Side-chain replacements in a minibinder against Stage 0 sporulation protein A homolog

Our target is a bacterial Stage 0 sporulation protein A homolog.

Here is its sequence: MAIKVLIADDDALIREGLKIILQTDDRFEVMECVDNGAMALEYCSRQQVDVALLDVRMPVMDGLEAAREISAKTKTKPLILTTFDDDDFILNAVKYGARGYLLKGSPPARIMDAIRIVHEGGTVMQDVAMDIIKGELSSGKKGGIPEGLLTERETEIAALIAKGLSNKDIAARLFMSEGTVKNYISAILGKTGLEHRTQLAIYYLTGEKGEGCGD

And here is the starting minibinder: SRALDGVGNLLEAAKNMYRAVKAILERKRRRGEQEGLAEVERIAGEFRIVYARVAREYRRTARIDAIERRLQ

The two are predicted to dock like this:
Amino acid sequence: MAIKVLIADDDALIREGLKIILQTDDRFEVMECVDNGAMALEYCSRQQVDVALLDVRMPVMDGLEAAREISAKTKTKPLILTTFDDDDFILNAVKYGARGYLLKGSPPARIMDAIRIVHEGGTVMQDVAMDIIKGELSSGKKGGIPEGLLTERETEIAALIAKGLSNKDIAARLFMSEGTVKNYISAILGKTGLEHRTQLAIYYLTGEKGEGCGD
Amino acid sequence: SRALDGVGNLLEAAKNMYRAVKAILERKRRRGEQEGLAEVERIAGEFRIVYARVAREYRRTARIDAIERRLQ
């Protein structure tokens, strides 16, 4: 009997590619493809899905909240596939009952094996994810901007500011306008209670709101 | 750096997806299978384009990361 799989990813090309790849293997049946976590939860609540492949960064409801809701409300087993190894997302995936966490950079054969293992009641974690989990459990949280203060996008921008990138370089890297970057920086400064990007860089790197360098 | 690792992960994903879809395309062509051939061709082409774009961003990010390491 084929493993019933849902694909949830806001990137249409990734959804279509994964569907093609899985459909070449008789072990899998792609039940549906959706572009956000809310649709994934809704589908899993009314249809029998064995494994839900969830991207983390999706509109409406992200993959972590979807994994939490799906695990709590259905028999479907979440498997996170993402392009990022963000510590906060990895730790929350474990807390919220995800049965697997892999990078999309994994070979498709490994993704297919992960689906099978999760369906059989096992757990699959990327080695990098396990190292982050072990490090967090051992050391406790130190430094950096408090979890939940900034959005994921704001955190990305803060990290690049800490690296010394200009607004132009940040905009180019994150595929947004310089005006949009400027608006994010203003929001970050407001949320952190800081006046200058130098203070933000120090706060990001140390977790301390320093007095600044005398701007 | 997290930024370099992030773009590197995108590059690996694009590469692996392209290779997998291309292998499916080549198999369909060898077997003379016409069902879904045009769609697989389209998707393979789009992955090739995305791979090229992400590779350029990876090189840019690697240059910036190297500069930042020298400044530390």

All the structures and binding effects that follow come from computation, and none has been measured.

We begin with E12M and E46D. Binder E12, on helix 1, rests against target G105, and binder E46, on helix 2, against target L13. With these replacements, the modelled complex seems more loosely bound. It has no reliable pose, so contacts cannot tell us which change is responsible. The starting design remains the current lead.

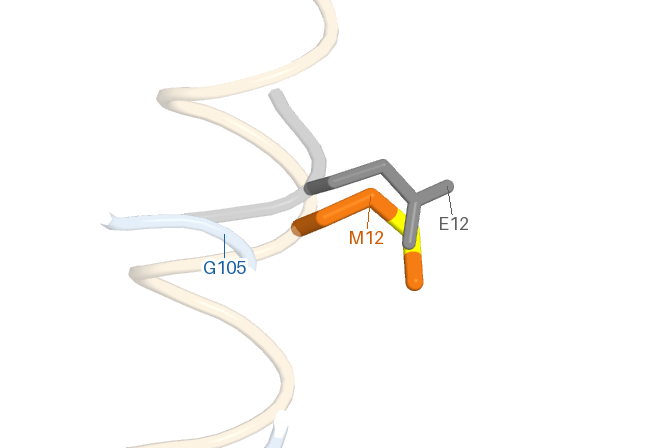
Binder replacement E12M beside target G105, with the old side chain gray, the new one orange and the target blue. Dashes in these pictures mark polar contacts in a single prediction; the text follows the consensus of the predictions, so the two can differ.

Trial 2 pairs N16I with I24N on helix 1. Binder N16 hydrogen-bonds to the backbone of target G105 and touches P107 and P108, while binder I24 lies against target I20, I21 and T24. Swapped into the current lead, the pair severely impairs predicted binding. No dependable pose emerges. Losing a hydrogen bond could hurt, as could putting an amide on a greasy patch.

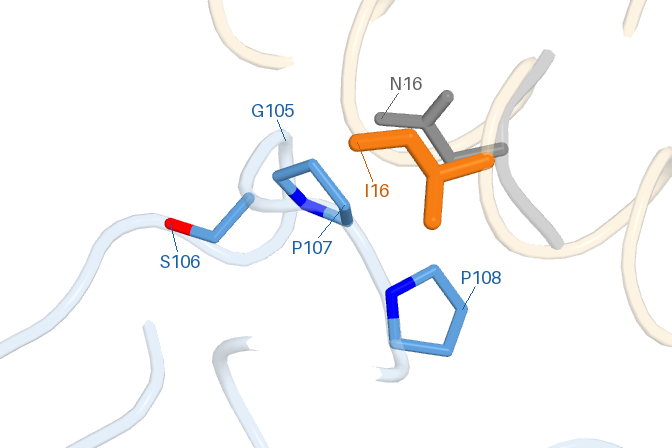
N16I, laid onto the earlier design's pose, with target G105, S106, P107 and P108.

Trial 3 is V50R, at a helix 2 valine that touches target L13. With V50R, the computed affinity of the binder for the target rises sharply. The arginine still touches L13 and adds a salt bridge to target D11. Its hydrocarbon stem probably does the valine's job while its charged tip reaches the acid. Although binder I43 loses contact with target L13, this variant becomes the current lead.

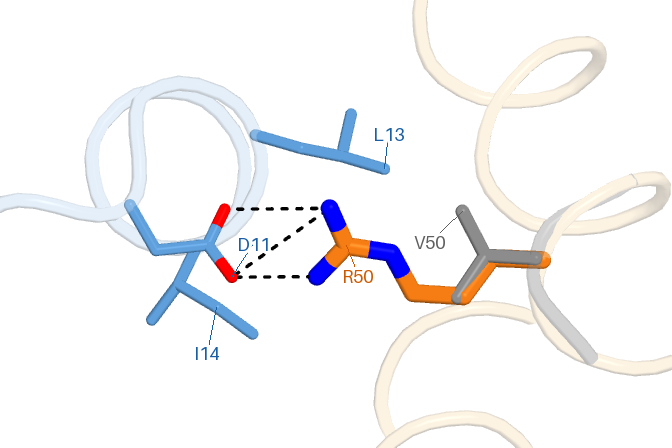
V50R with target D11, L13 and I14.

Trial 4 stays on helix 2, with R42H and I43A. Binder R42 forms a salt bridge with target E16, and binder I43 sits against target E16 and I20. Modelling suggests that the binder loses much of its affinity, and its placement becomes uncertain. Histidine is shorter than arginine and mostly uncharged, and alanine offers little surface, so charge pairing and packing may both suffer. We keep neither.

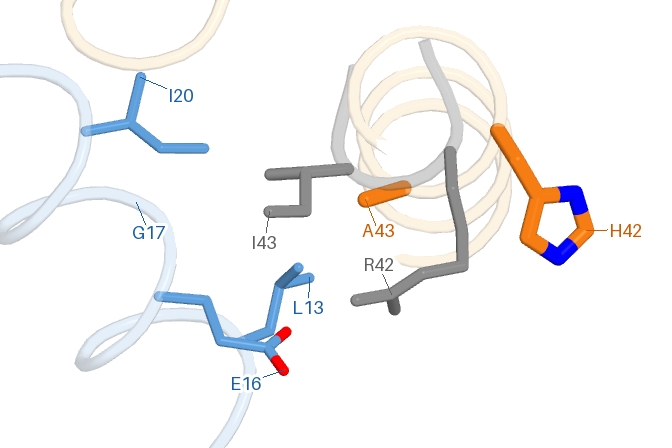
R42H and I43A, laid onto the earlier design's pose, with target L13, E16, G17 and I20.

Trial 5 is E46F. In the current lead, binder E46 touches target L13 and lies near another negative charge, target E16. Per the model, E46F probably impairs recognition of the target, so the glutamate stays. The phenylalanine also touches L13, binder I43 regains its contact there, and binder E39 now lies near target E16. One repulsion may have replaced another, but the contacts do not clearly explain the loss.

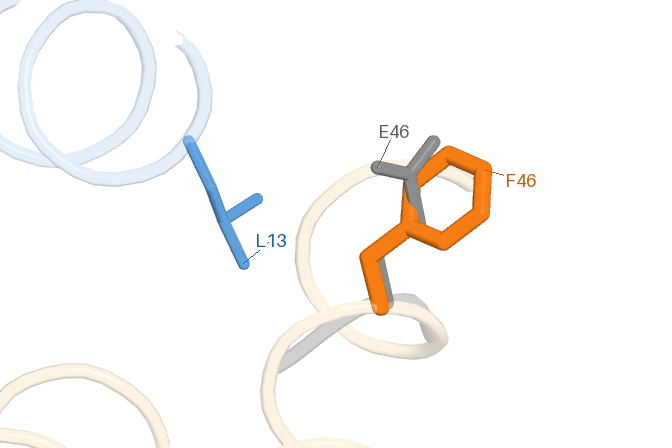
E46F with target L13.

Trial 6 combines M17I and F47Q, one on each helix. Binder M17 lies against target G17, L18 and I21, and binder F47 against target L13, I14 and G17. With both replacements, the modelled complex seems far more loosely bound. The isoleucine keeps the methionine's partners and adds target I14, whereas the glutamine trades the ring's packing for a hydrogen bond to target D11. The binder shifts, its R42 losing the salt bridge and its V40 and I43 leaving target I20. New contacts from binder V21 and I43 apparently cannot compensate, and both replacements are dropped.

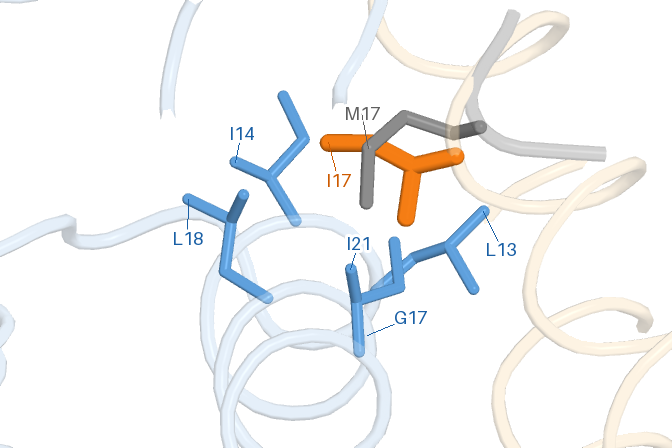
M17I with target L13, I14, G17, L18 and I21.

Trial 7 makes F47I alone, replacing that same ring over target L13, I14 and G17. Swapped into the current lead, it greatly weakens predicted binding and leaves no trustworthy pose. Being hydrophobic is evidently not enough here. Glycine leaves a hollow on a helix surface, and a broad ring plausibly covers the one at target G17 better than a short, branched side chain. F47 stays.

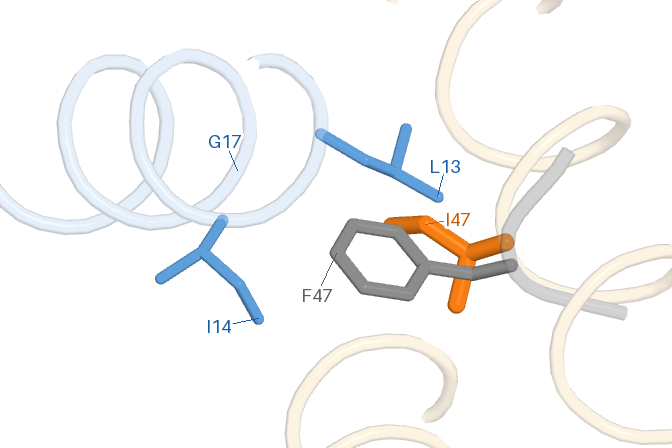
F47I with target L13, I14 and G17.

Trial 8 is N9R, on helix 1, where the asparagine hydrogen-bonds to the backbone of target T83. With N9R, computed affinity stays about where it was. The arginine leans on target F84 instead, and binder I43 again meets target L13. This looks like an even trade of a hydrogen bond for packing, and the current lead keeps N9.

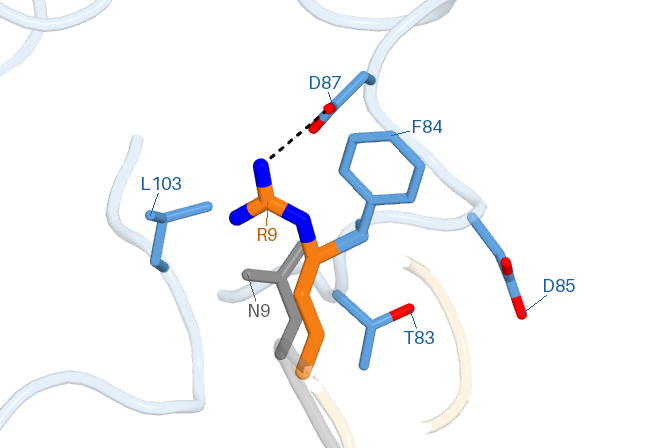
N9R with target T83, F84, D85, D87 and L103.

Trial 9 brings N16S and Y18A. Binder N16 bonds to the backbone of target G105 and touches P107, while binder Y18 has no lasting contact with the target. Modelling suggests a large loss of affinity, so the pair is set aside. The serine touches target G105 and hydrogen-bonds to the backbone of S106, the alanine finds no steady partner, and binder V21 loses target I21. The tyrosine might support the binder's own fold, but we cannot separate the two effects.

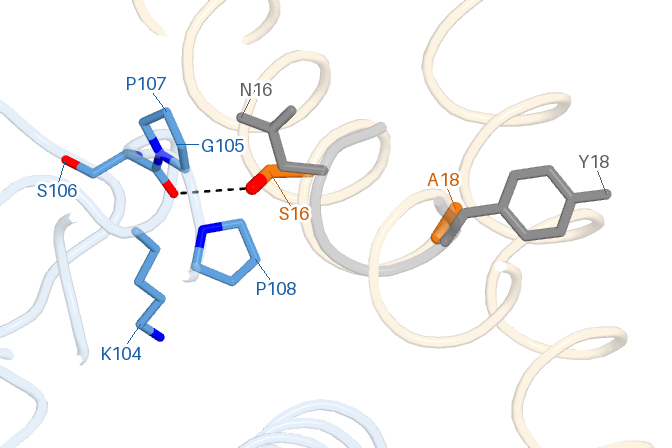
N16S and Y18A with target K104 through P108.

Trial 10 pairs I24K with I43M. Binder I24 meets target I20, I21 and T24, and binder I43 meets target E16 and I20. Per the model, the pair probably impairs recognition severely. There is no credible pose to inspect, though a charged lysine would seem a poor match for the target's isoleucines, and the longer methionine may also fit badly. The current lead is unchanged.

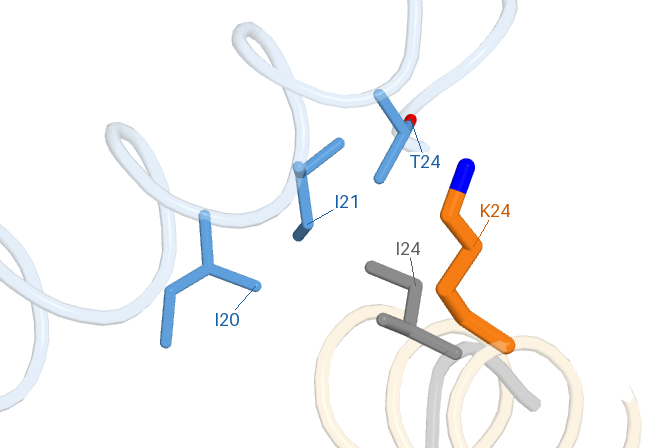
I24K, laid onto the earlier design's pose, with target I20, I21 and T24.

Trial 11 makes N9Y and N16L. These binder asparagines hydrogen-bond to the target backbone at T83 and G105, respectively. With the two replacements, the modelled complex seems much more loosely bound. The tyrosine lies against target F84 and L103, and the leucine against target G105, S106 and P107. The pose shifts, and binder V21 comes away from target I21. The added packing probably fails to repay the lost hydrogen bonds and altered fit, and neither change goes forward.

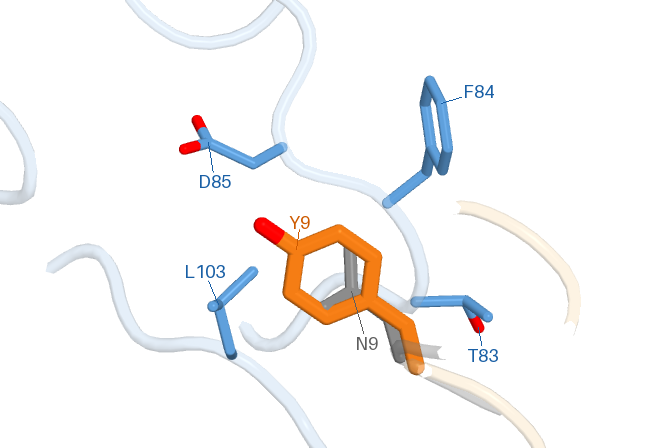
N9Y with target T83, F84, D85 and L103.

Trial 12 combines G6H and N16S on helix 1. Binder G6 makes no steady target contact, and binder N16 still engages target G105 and P107. Swapped into the current lead, the pair boosts predicted binding, and both are carried forward. In a shifted pose, the histidine rests on target F84, while the serine touches target G105 and bonds to the backbone of S106. Recall that this serine fared badly alongside Y18A. Perhaps losing the tyrosine was costly then, or the histidine's ring contact helps now, or both.

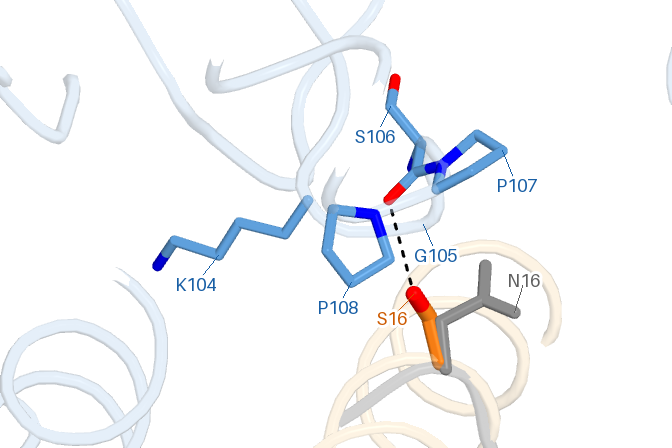
N16S, with the old binder laid onto the new pose, beside target K104 through P108.

Trial 13 is R63K, at a helix 2 position with no persistent target contact. With R63K, predicted affinity is essentially unchanged. The lysine has no regular partner either, which fits a swap that preserves charge outside the binding site. The current lead keeps R63.

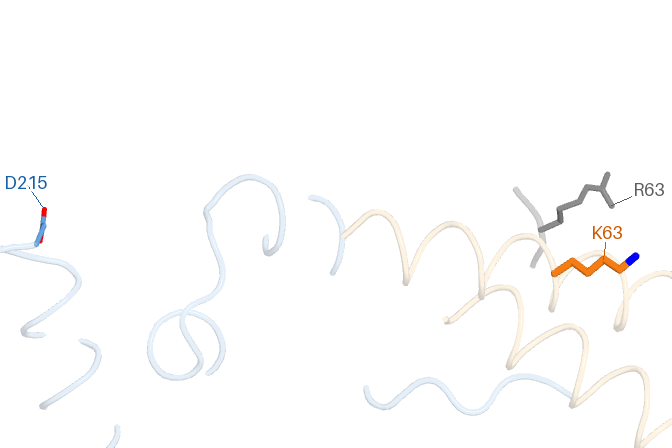
R63K with target D215.

Trial 14 brings M17R and R50M. Binder M17 covers target G17, L18 and I21, and binder R50 pairs with target D11 while touching L13. Modelling suggests that the binder loses a great deal of affinity, with no convincing pose. The pair would push a charge onto a hydrophobic surface and remove a salt bridge, and either could be damaging. Both are discarded.

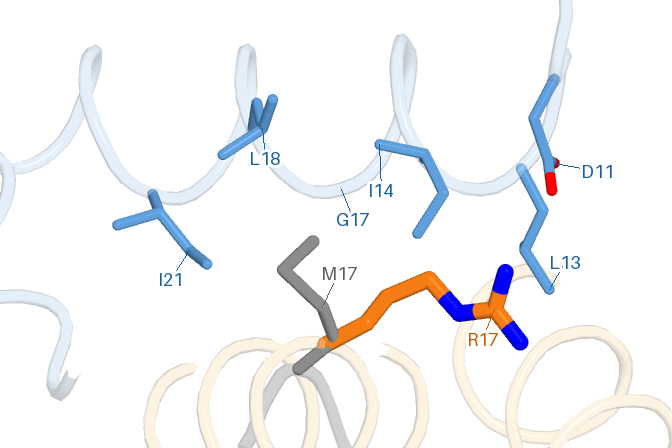
M17R, laid onto the earlier design's pose, with target D11, L13, I14, G17, L18 and I21.

Trial 15 makes S16E and E46Y. Binder S16 engages target G105 and the S106 backbone, and binder E46 touches target L13 near target E16. Per the model, recognition probably suffers heavily, and the current lead stands. The pose is unresolved, but a glutamate might sit poorly among the loop's backbone oxygens, and the tyrosine recalls the unfavorable phenylalanine at binder position 46.

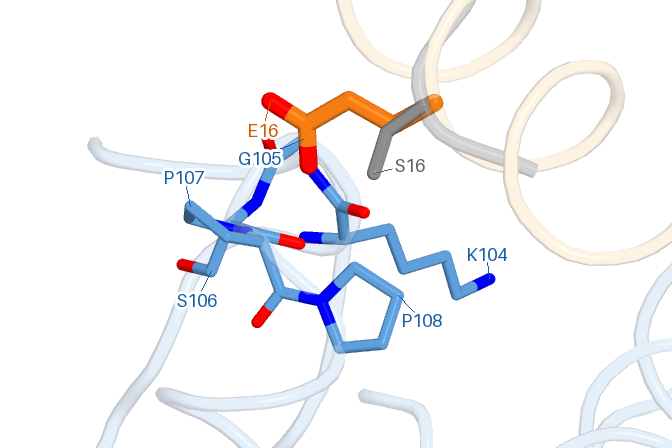
S16E, laid onto the earlier design's pose, with target K104 through P108.

Trial 16 pairs L10E on helix 1 with I43V on helix 2. Binder L10 touches target T83, and binder I43 touches target E16 and I20. With these replacements, the modelled complex seems more tightly bound, giving us a new current lead. The glutamate keeps the contact with T83 and adds a hydrogen bond to it, the valine keeps the isoleucine's partners, and binder E39 comes near the like-charged target E16. The hydrogen bond is a plausible source of the gain, though neither replacement is tested alone.

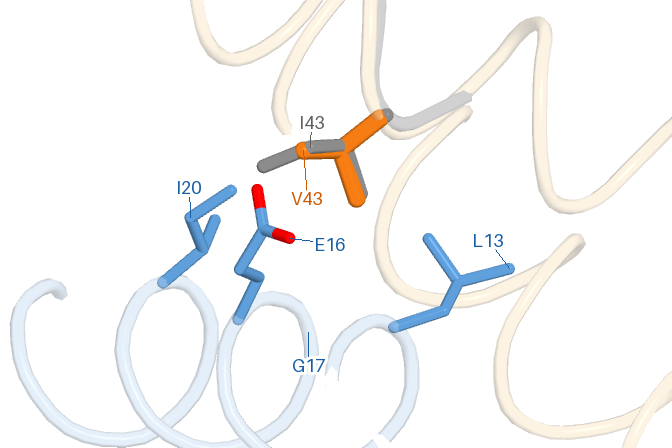
I43V with target L13, E16, G17 and I20.

Trial 17 is V21L, at a helix 1 valine resting on target I21. Swapped into the current lead, it makes little difference to predicted binding. The leucine meets target G17 and I20 instead, and binder E39 also reaches I20, but binder I24 loses target I20 and binder F47 loses target G17. The extra bulk seems merely to redistribute the packing, so V21 stays.

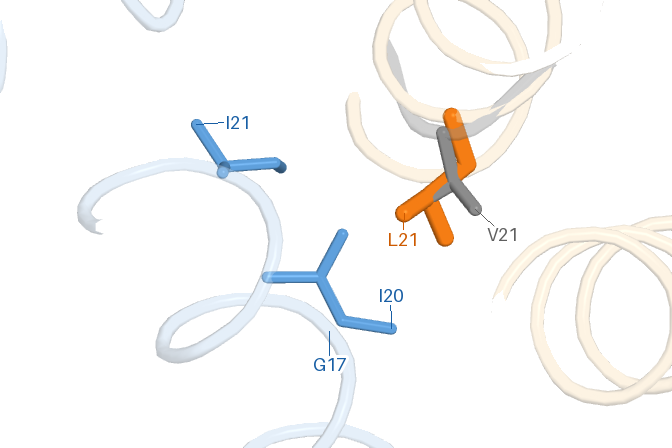
V21L with target G17, I20 and I21.

Trial 18 is S16M, replacing the serine that touches target G105 and bonds to the S106 backbone. With S16M, computed affinity holds roughly level, and the serine is retained. The methionine gives up the hydrogen bond and lies along target G105, P107 and P108. Packing by a flexible side chain can apparently stand in for a polar contact at this loop.

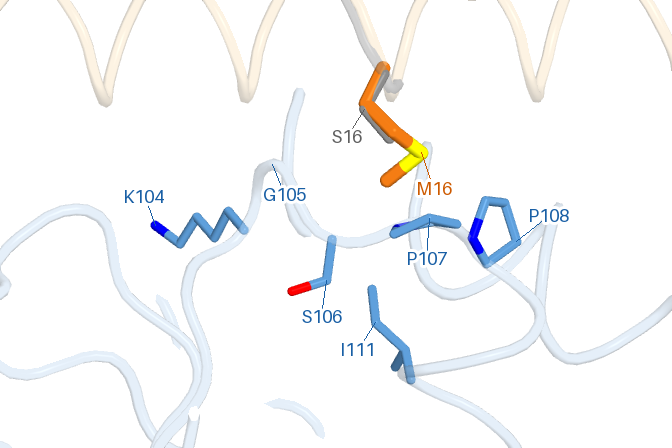
S16M with target K104 through P108, and I111.

The best design overall is therefore the one from trial 16. It carries G6H, L10E, N16S, I43V and V50R, has a confidently modelled interface, and is predicted to bind far better than the start.

Here is its sequence: SRALDHVGNELEAAKSMYRAVKAILERKRRRGEQEGLAEVERVAGEFRIRYARVAREYRRTARIDAIERRLQ

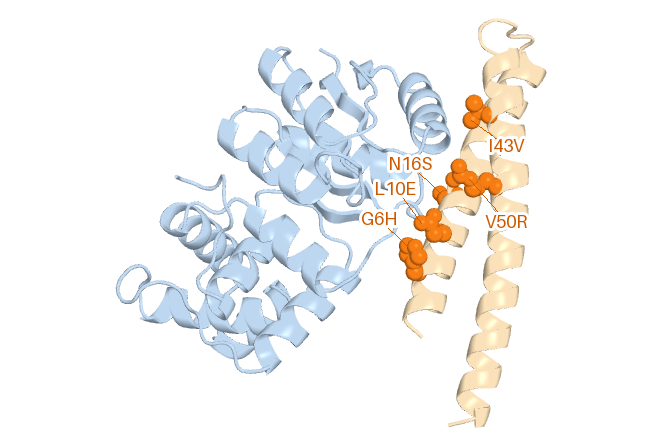
The whole final complex, with the target pale blue, the binder pale orange and the side chains that differ from the start as orange spheres.

So what does this target want from a binder? The predictions favor hydrophobic cover for the target helix running from L13 to T24, supplied by binder M17, A20, V21, I24, V40, V43 and F47. The clearest preference is for phenylalanine over isoleucine at binder position 47, whereas position 21 accepts valine or leucine. Beside this patch they favor positive charges that reach the target's acids, with binder R42 on target E16 and binder R50 on target D11. R50 is the one gain we can credit to a single replacement.

Along the target's loops, the predictions favor mostly polar side chains: binder H6 on target F84, binder N9 bonding to target T83 and D85, binder E10 bonding to target T83, and binder R2 paired with target D86. At binder position 16, serine and methionine do about equally well.

They argue against giving up the ring at binder position 47 or putting one at 46. More tentatively, since these changes come in pairs, they also disfavor charged or polar residues at binder positions 17 and 24, an acid at 16, alanine at 18 or 43, and the loss of the arginine at 42 or 50.